# Recognition of a DUF4406 Protein by a Helical Minibinder

Target, a DUF4406 domain-containing protein from Bacillota: MKKLFISCPMKDKSNAEIIETRNTILERVKLATGEDDLELIDSFFQGAPHDATPLWFLGKSLELLSTADIVAFGPDWDKYRGCKMEHECAKKYGFKILLPEDYYPHCCG

Starting binder, 90 residues: SMTYEELLEYAIQTFKKYTKNKLMRDIAKEFAERVKKRKTAEELEDLVKKLEKVRKEVSEKHEDDDAMIYHINQMIDLIEALKELKEAEQ

The site consists largely of target loops. Binder helix 3 meets the loop around target Asp12, helix 1 reaches target His50, and the loop before helix 4 lies against target Tyr80 and Arg81. Helix 4 covers a nonpolar patch formed by target Met10, Ala48, Pro54 and Phe57, and continues to target Asn15.

All structures and binding effects described here come from computation, with none measured. Every mutation is in the binder, and each variant is built on and compared with the current lead, initially the starting design.

## Helix 4 and its flanking contacts

The first variant combines p.Glu52Asp in helix 3 with p.Tyr70His in helix 4, and in the model it seems to hurt binding. Tyr70 rests on target Ala48 and Phe57, whereas Glu52 only grazes target Asp12. The variant has no reliable placement, but a smaller, more polar histidine plausibly covers the nonpolar patch less well.

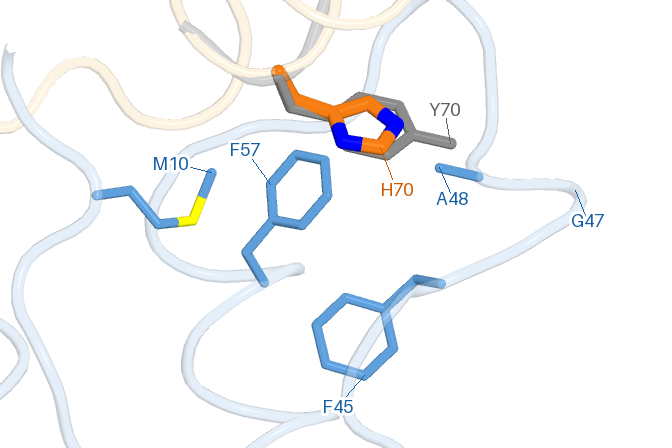
Binder p.Tyr70His near target Ala48 and Phe57, with the old side chain gray, the new one orange and target residues blue. Throughout, dashed lines are the polar contacts of just the one model drawn; the text counts only contacts that most of the models share.

According to the prediction, p.Arg55Gln, p.Glu63His, p.Asp66Lys and p.Asp77Glu together make the binder worse at holding the target. In the current lead, Arg55 of helix 3 forms a salt bridge with target Asp12, and loop residue Glu63 brushes target Lys11. On helix 4, Asp66 touches target Met10 and Asp77 hydrogen-bonds to target Asn15. Neutral glutamine cannot keep the salt bridge, which is one possible cause, though the new contacts are uncertain.

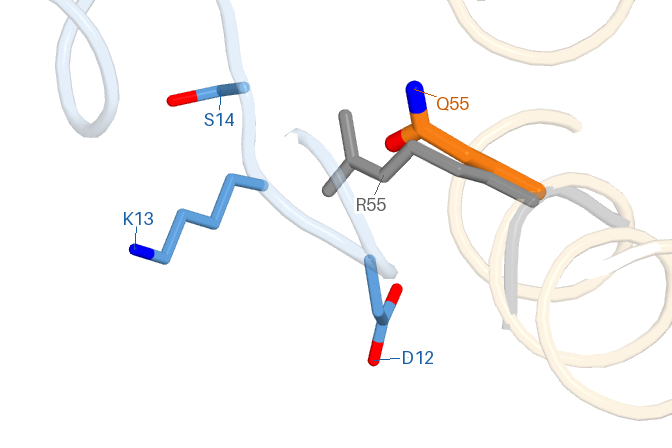
Binder p.Arg55Gln, laid onto the earlier pose, beside target Asp12, Lys13 and Ser14.

For p.Glu52Ser with p.Asp77Phe, the predicted outcome is a loss of affinity. No dependable complex emerges. Since Glu52 is marginal to the interface, the likelier cost lies with phenylalanine, whose ring cannot replace the hydrogen bond to target Asn15.

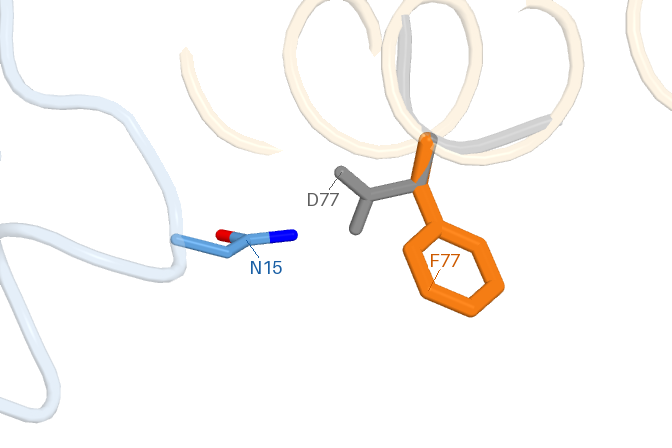
Binder p.Asp77Phe beside target Asn15.

On its own, p.Asn73Tyr in helix 4 appears to weaken modelled binding. Asn73 sits against target Ser14 and hydrogen-bonds to target Asn15 and the backbone of target Lys13. The variant's docking is unresolved, but tyrosine is probably too bulky to reproduce the bonds of this compact amide.

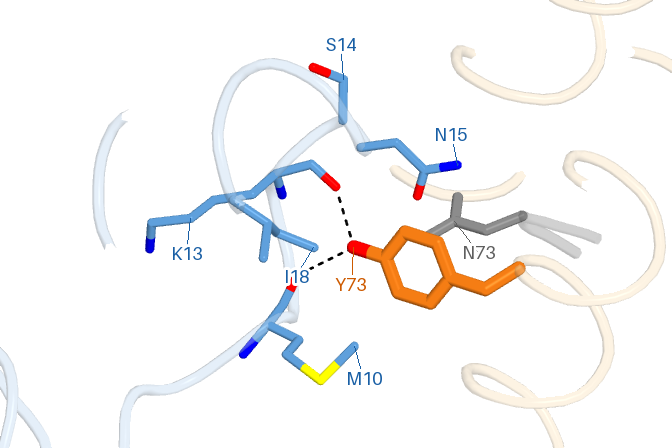
Binder p.Asn73Tyr among target Lys13, Ser14 and Asn15.

The combination of p.Arg55Ser, p.Asp64Glu, p.Ala67Phe and p.Tyr70Trp is predicted to loosen the binder's hold. Loop residue Asp64 makes backbone-mediated hydrogen bonds with target Arg81, and Ala67 of helix 4 nestles against target Thr53, Pro54 and Phe57. Enlarging both Ala67 and Tyr70 may crowd the patch, while serine forfeits the Arg55 salt bridge. No trustworthy structure distinguishes these possibilities.

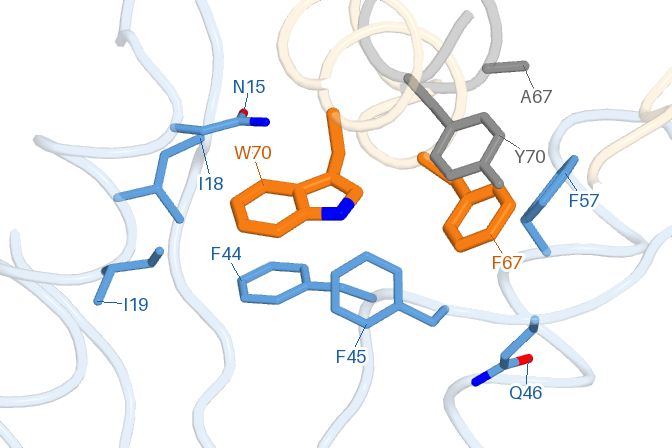
Binder p.Tyr70Trp and p.Ala67Phe with target residues including Phe44, Phe45 and Phe57.

With p.Lys17Ile, p.Lys56Glu, p.Glu63Phe and p.His71Glu, computed affinity falls. Lys17 of helix 1 and His71 of helix 4 both lean on target His50, and Lys56 of helix 3 meets target Asp12. The new geometry is uncertain, but glutamate at 56 could repel that aspartate while the packing around the histidine is also disturbed.

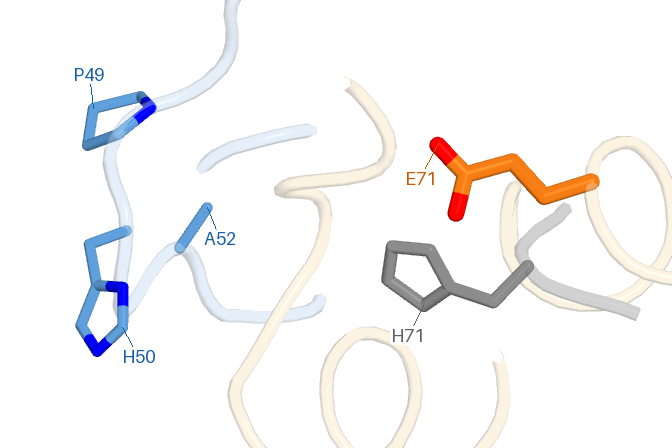
Binder p.His71Glu near target Pro49, His50 and Ala52.

A variant carrying p.Lys17Glu, p.Thr40Ser, p.Lys53Glu and p.Ala67Glu seems to impair predicted binding. Thr40, in a loop, and Lys53, in helix 3, make no lasting target contact. The mutation at 17 reverses the charge beside target His50, and that at 67 would press a carboxylate toward target Pro54 and Phe57. Burying charge is a plausible penalty, although the model cannot place this variant securely.

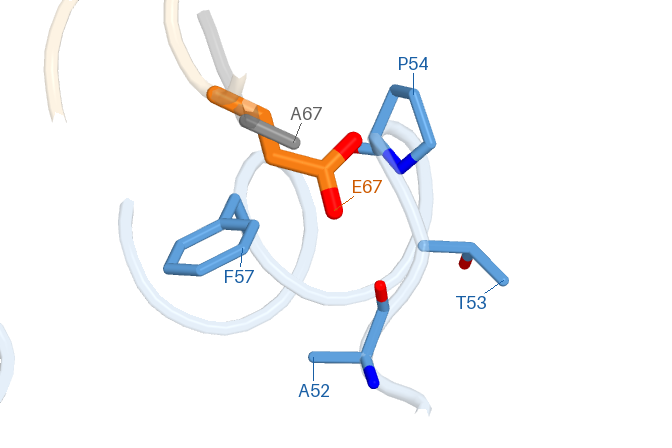
Binder p.Ala67Glu against target Thr53, Pro54 and Phe57.

## Helix 3 and the loop that follows

According to the prediction, p.Gln13Glu with p.Glu63Pro makes the binder better at holding the target, and this variant becomes the current lead. Position 13, in helix 1, has no steady contact before or after. Position 63 exchanges a glancing contact with target Lys11 for one with target Tyr80. Binder Asp77 gains packing against target Asn15, while binder Lys20, Asp64 and Asp66 lose theirs against target Asp51, Tyr80 and Met10, respectively. These contacts hardly explain the gain. Proline may stiffen the loop, but neither mutation is tested alone.

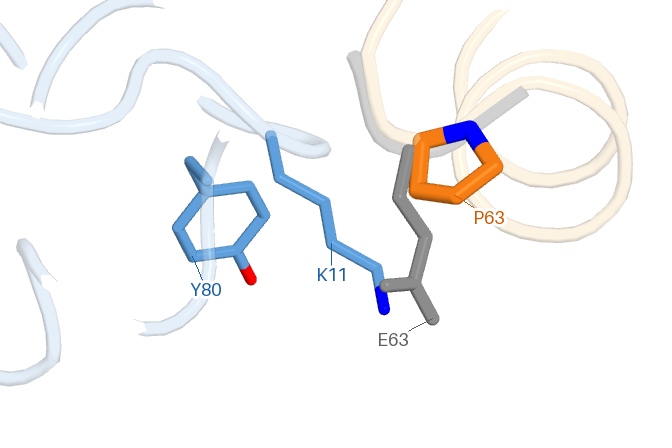
Binder p.Glu63Pro with target Lys11 and Tyr80.

For p.Thr14Arg, p.Arg55Pro, p.Pro63Phe and p.His71Tyr, the predicted outcome is a large loss of affinity. Thr14 of helix 1 touches target His50, and His71 lies loosely beside it, so larger residues might crowd that ring. Proline at 55 removes the charge paired with target Asp12 and probably distorts helix 3, while the loop loses its own proline. No convincing bound arrangement remains.

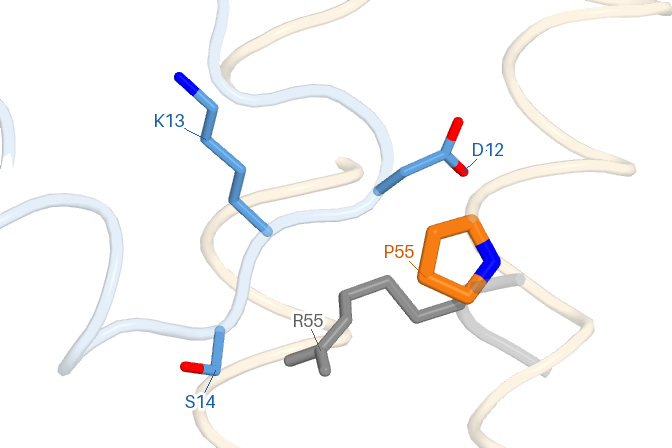
Binder p.Arg55Pro beside target Asp12, Lys13 and Ser14.

The single mutation p.Ser59Glu in helix 3 seems to hurt modelled binding severely. Ser59 fits against target Lys11 and Asp12 and hydrogen-bonds to the latter's backbone. Glutamate's contacts cannot be assigned, but it is longer, lacks the hydroxyl donor and would bring like charges together, any of which could matter.

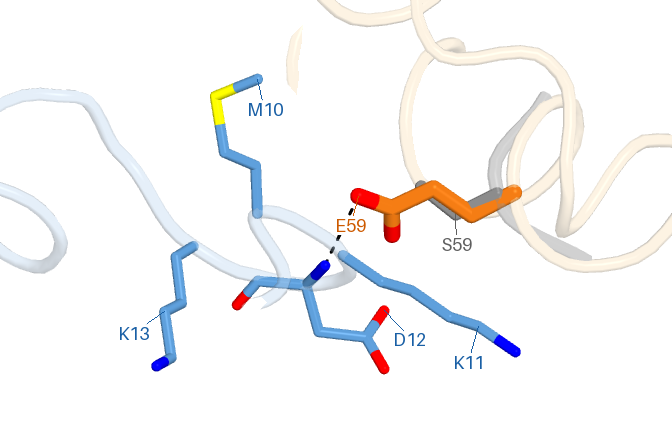
Binder p.Ser59Glu at the target loop from Met10 to Lys13.

Together, p.Glu13Met, p.Glu52Asp, p.Asp64Phe and p.Asp66Asn are predicted to make the binder far worse at holding the target. Of the replaced residues, only Asp64 is firmly engaged, through packing and hydrogen bonds with target Arg81. Phenylalanine may disrupt this polar junction, a tentative reading because the complex is poorly defined.

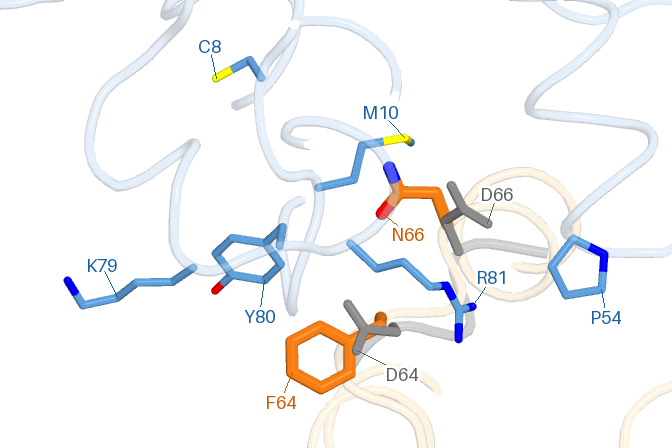
Binder p.Asp64Phe and p.Asp66Asn near target Met10, Pro54, Tyr80 and Arg81.

## Target His50 and the surrounding interface

For p.Lys17Gln, the predicted outcome is a large gain of affinity, and the mutation joins the current lead. Gln17 retains the packing against target His50 and adds a hydrogen bond to it. A neutral amide, able to donate or accept, plausibly suits histidine better than a positive amine does. Binder Lys20 and Pro63 also settle against target Asp51 and Tyr80. The gain comes although Ser59 loses its hydrogen bond, and Arg55 and Asp77 lose packing against target Ser14 and Asn15.

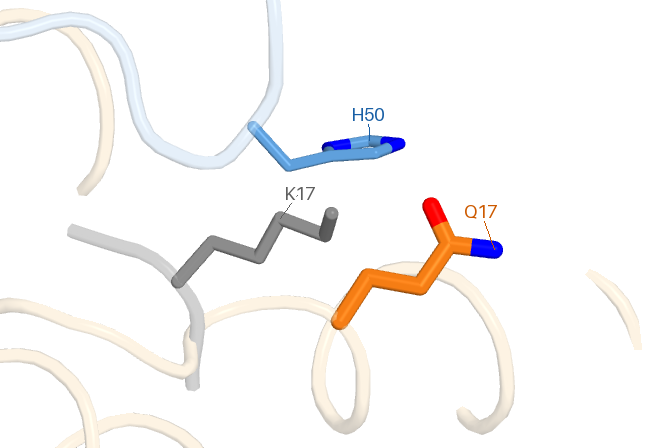
Binder p.Lys17Gln beside target His50, with the old binder laid onto the new pose.

In the model, p.Val54Ile in helix 3 seems to hurt binding. Neither side chain contacts the target steadily, and binder Ser59 even regains its bond to the backbone of target Asp12. The contacts do not account for this result.

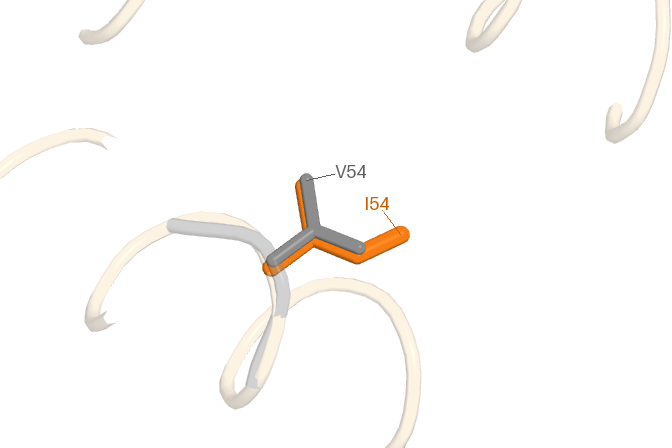
Binder p.Val54Ile, with no target residue close enough to draw.

According to the prediction, p.Gln17Lys, p.Val54Tyr, p.Lys56Glu and p.His71Phe greatly weaken the binder's hold. Lys17 loses the hydrogen bond to target His50, Glu56 scarcely reaches target Asp12, and Tyr54 stays off the interface. Phe71 lies against target His50, Ala52 and Phe57 but gives up histidine's bonds to the backbone of the first two. Reversing the glutamine mutation probably contributes, and the added aromatic packing does not rescue the combination.

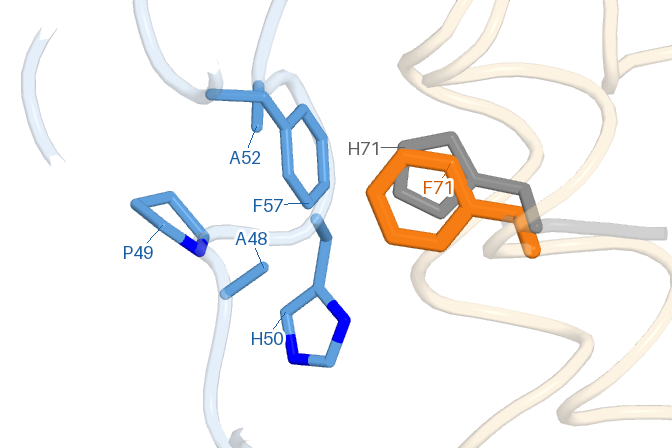
Binder p.His71Phe among target His50, Ala52 and Phe57.

With p.Arg55Trp and p.Tyr70Glu, computed affinity drops sharply. The pair removes both the salt bridge to target Asp12 and the ring covering target Ala48 and Phe57. In the current lead, Tyr70 also bonds to the backbone of target Gly47 and Ala48. The variant finds no settled position, and a carboxylate is presumably a poor match for that nonpolar surface.

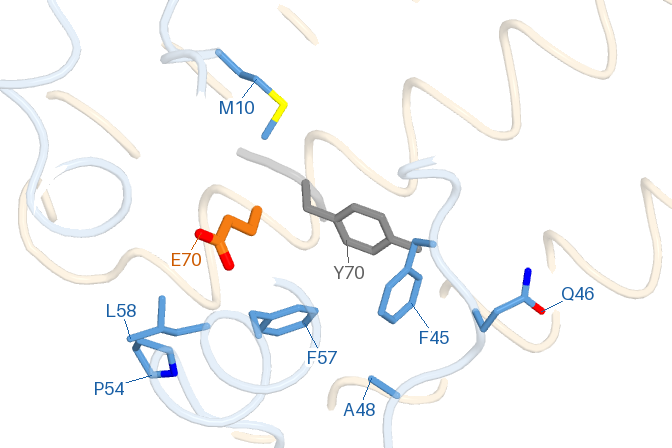
Binder p.Tyr70Glu near target Phe45, Ala48 and Phe57.

The set p.Asp26Glu, p.Glu52Gln, p.His62Arg and p.Ala81Lys seems to help predicted binding, and all four pass into the current lead. Positions 26 (helix 2), 62 (loop) and 81 (helix 4) have no stable target contact in either form, and Gln52 skims target Asp12 as glutamate does. Less negative charge near that aspartate might help, but the contacts offer no explanation and no mutation can be singled out.

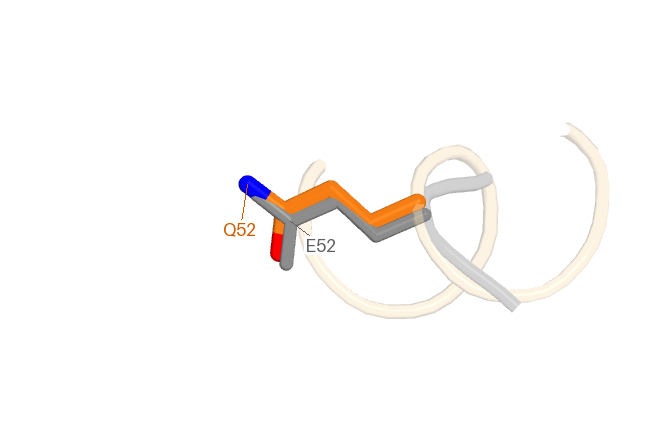
Binder p.Glu52Gln, with no target residue within drawing range.

The variant with p.Gln17Glu, p.Pro63Glu, p.Asp66Tyr and p.Gln74Asn is predicted to hold the target far less well. Glu17 still hydrogen-bonds to target His50, Tyr66 reaches target Phe57 as well as Met10, and binder Lys20 gains a salt bridge to target Asp51. However, Glu63 loses proline's packing against target Tyr80, the shorter Asn74 in helix 4 loses the hydrogen bond to target Asn15, and binder His71 loses its bond to the backbone of target Ala52. These losses, or the added negative charge, may outweigh the new contacts.

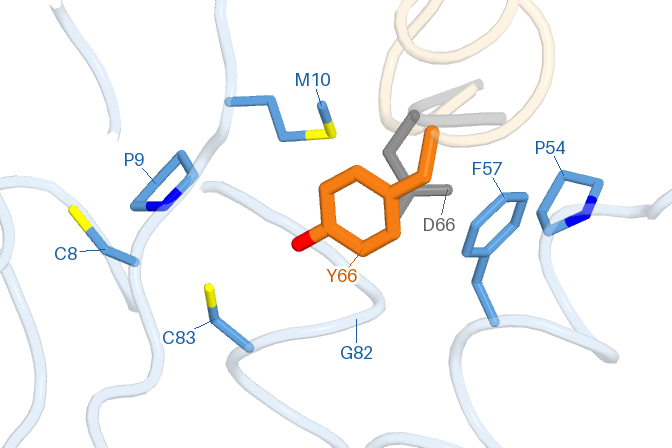
Binder p.Asp66Tyr near target Met10, Pro54 and Phe57.

## The interface as a whole

The best design carries p.Gln13Glu, p.Lys17Gln, p.Asp26Glu, p.Glu52Gln, p.His62Arg, p.Glu63Pro and p.Ala81Lys. Its interface is confidently modelled, and its predicted binding is far better than that of the starting design.

Final binder: SMTYEELLEYAIETFKQYTKNKLMREIAKEFAERVKKRKTAEELEDLVKKLQKVRKEVSEKRPDDDAMIYHINQMIDLIEKLKELKEAEQ

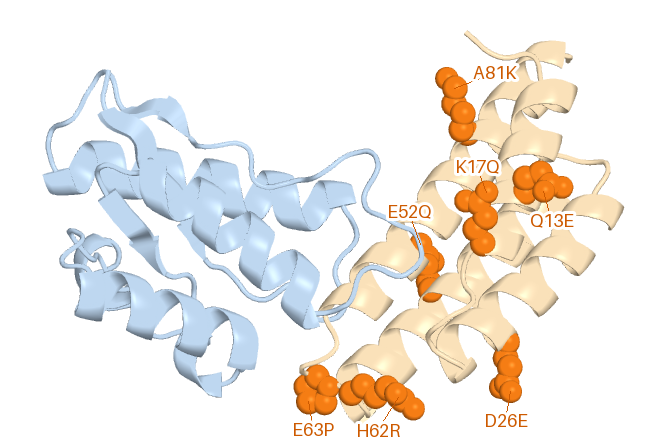
The final complex, with the target pale blue, the binder pale orange and side chains that differ from the start as orange spheres.

The predictions favor a closely fitted nonpolar center ringed by polar partners. On binder helix 4, small Ala67 and aromatic Tyr70 cover target Phe57, aliphatic Ile69 meets target Met10, and polar Asn73, Gln74 and Asp77 surround target Asn15. Target His50 is best served by a neutral amide at binder position 17, the only improvement isolated to one mutation, alongside binder Thr14, Tyr18 and His71. Facing target Asp12, the favored binder keeps positive Arg55 and Lys56 and a small Ser59. Its loop presents Pro63 to target Tyr80 and Asp64 to target Arg81.

Single mutations argue against glutamate at binder position 59, tyrosine at 73 and isoleucine at 54. Combined mutations suggest, less firmly, avoiding acids at 56, 67 and 70, extra bulk at 67, loss of the charge at 55, and aromatic rings in place of the hydrogen-bonding residues at 64, 71 and 77.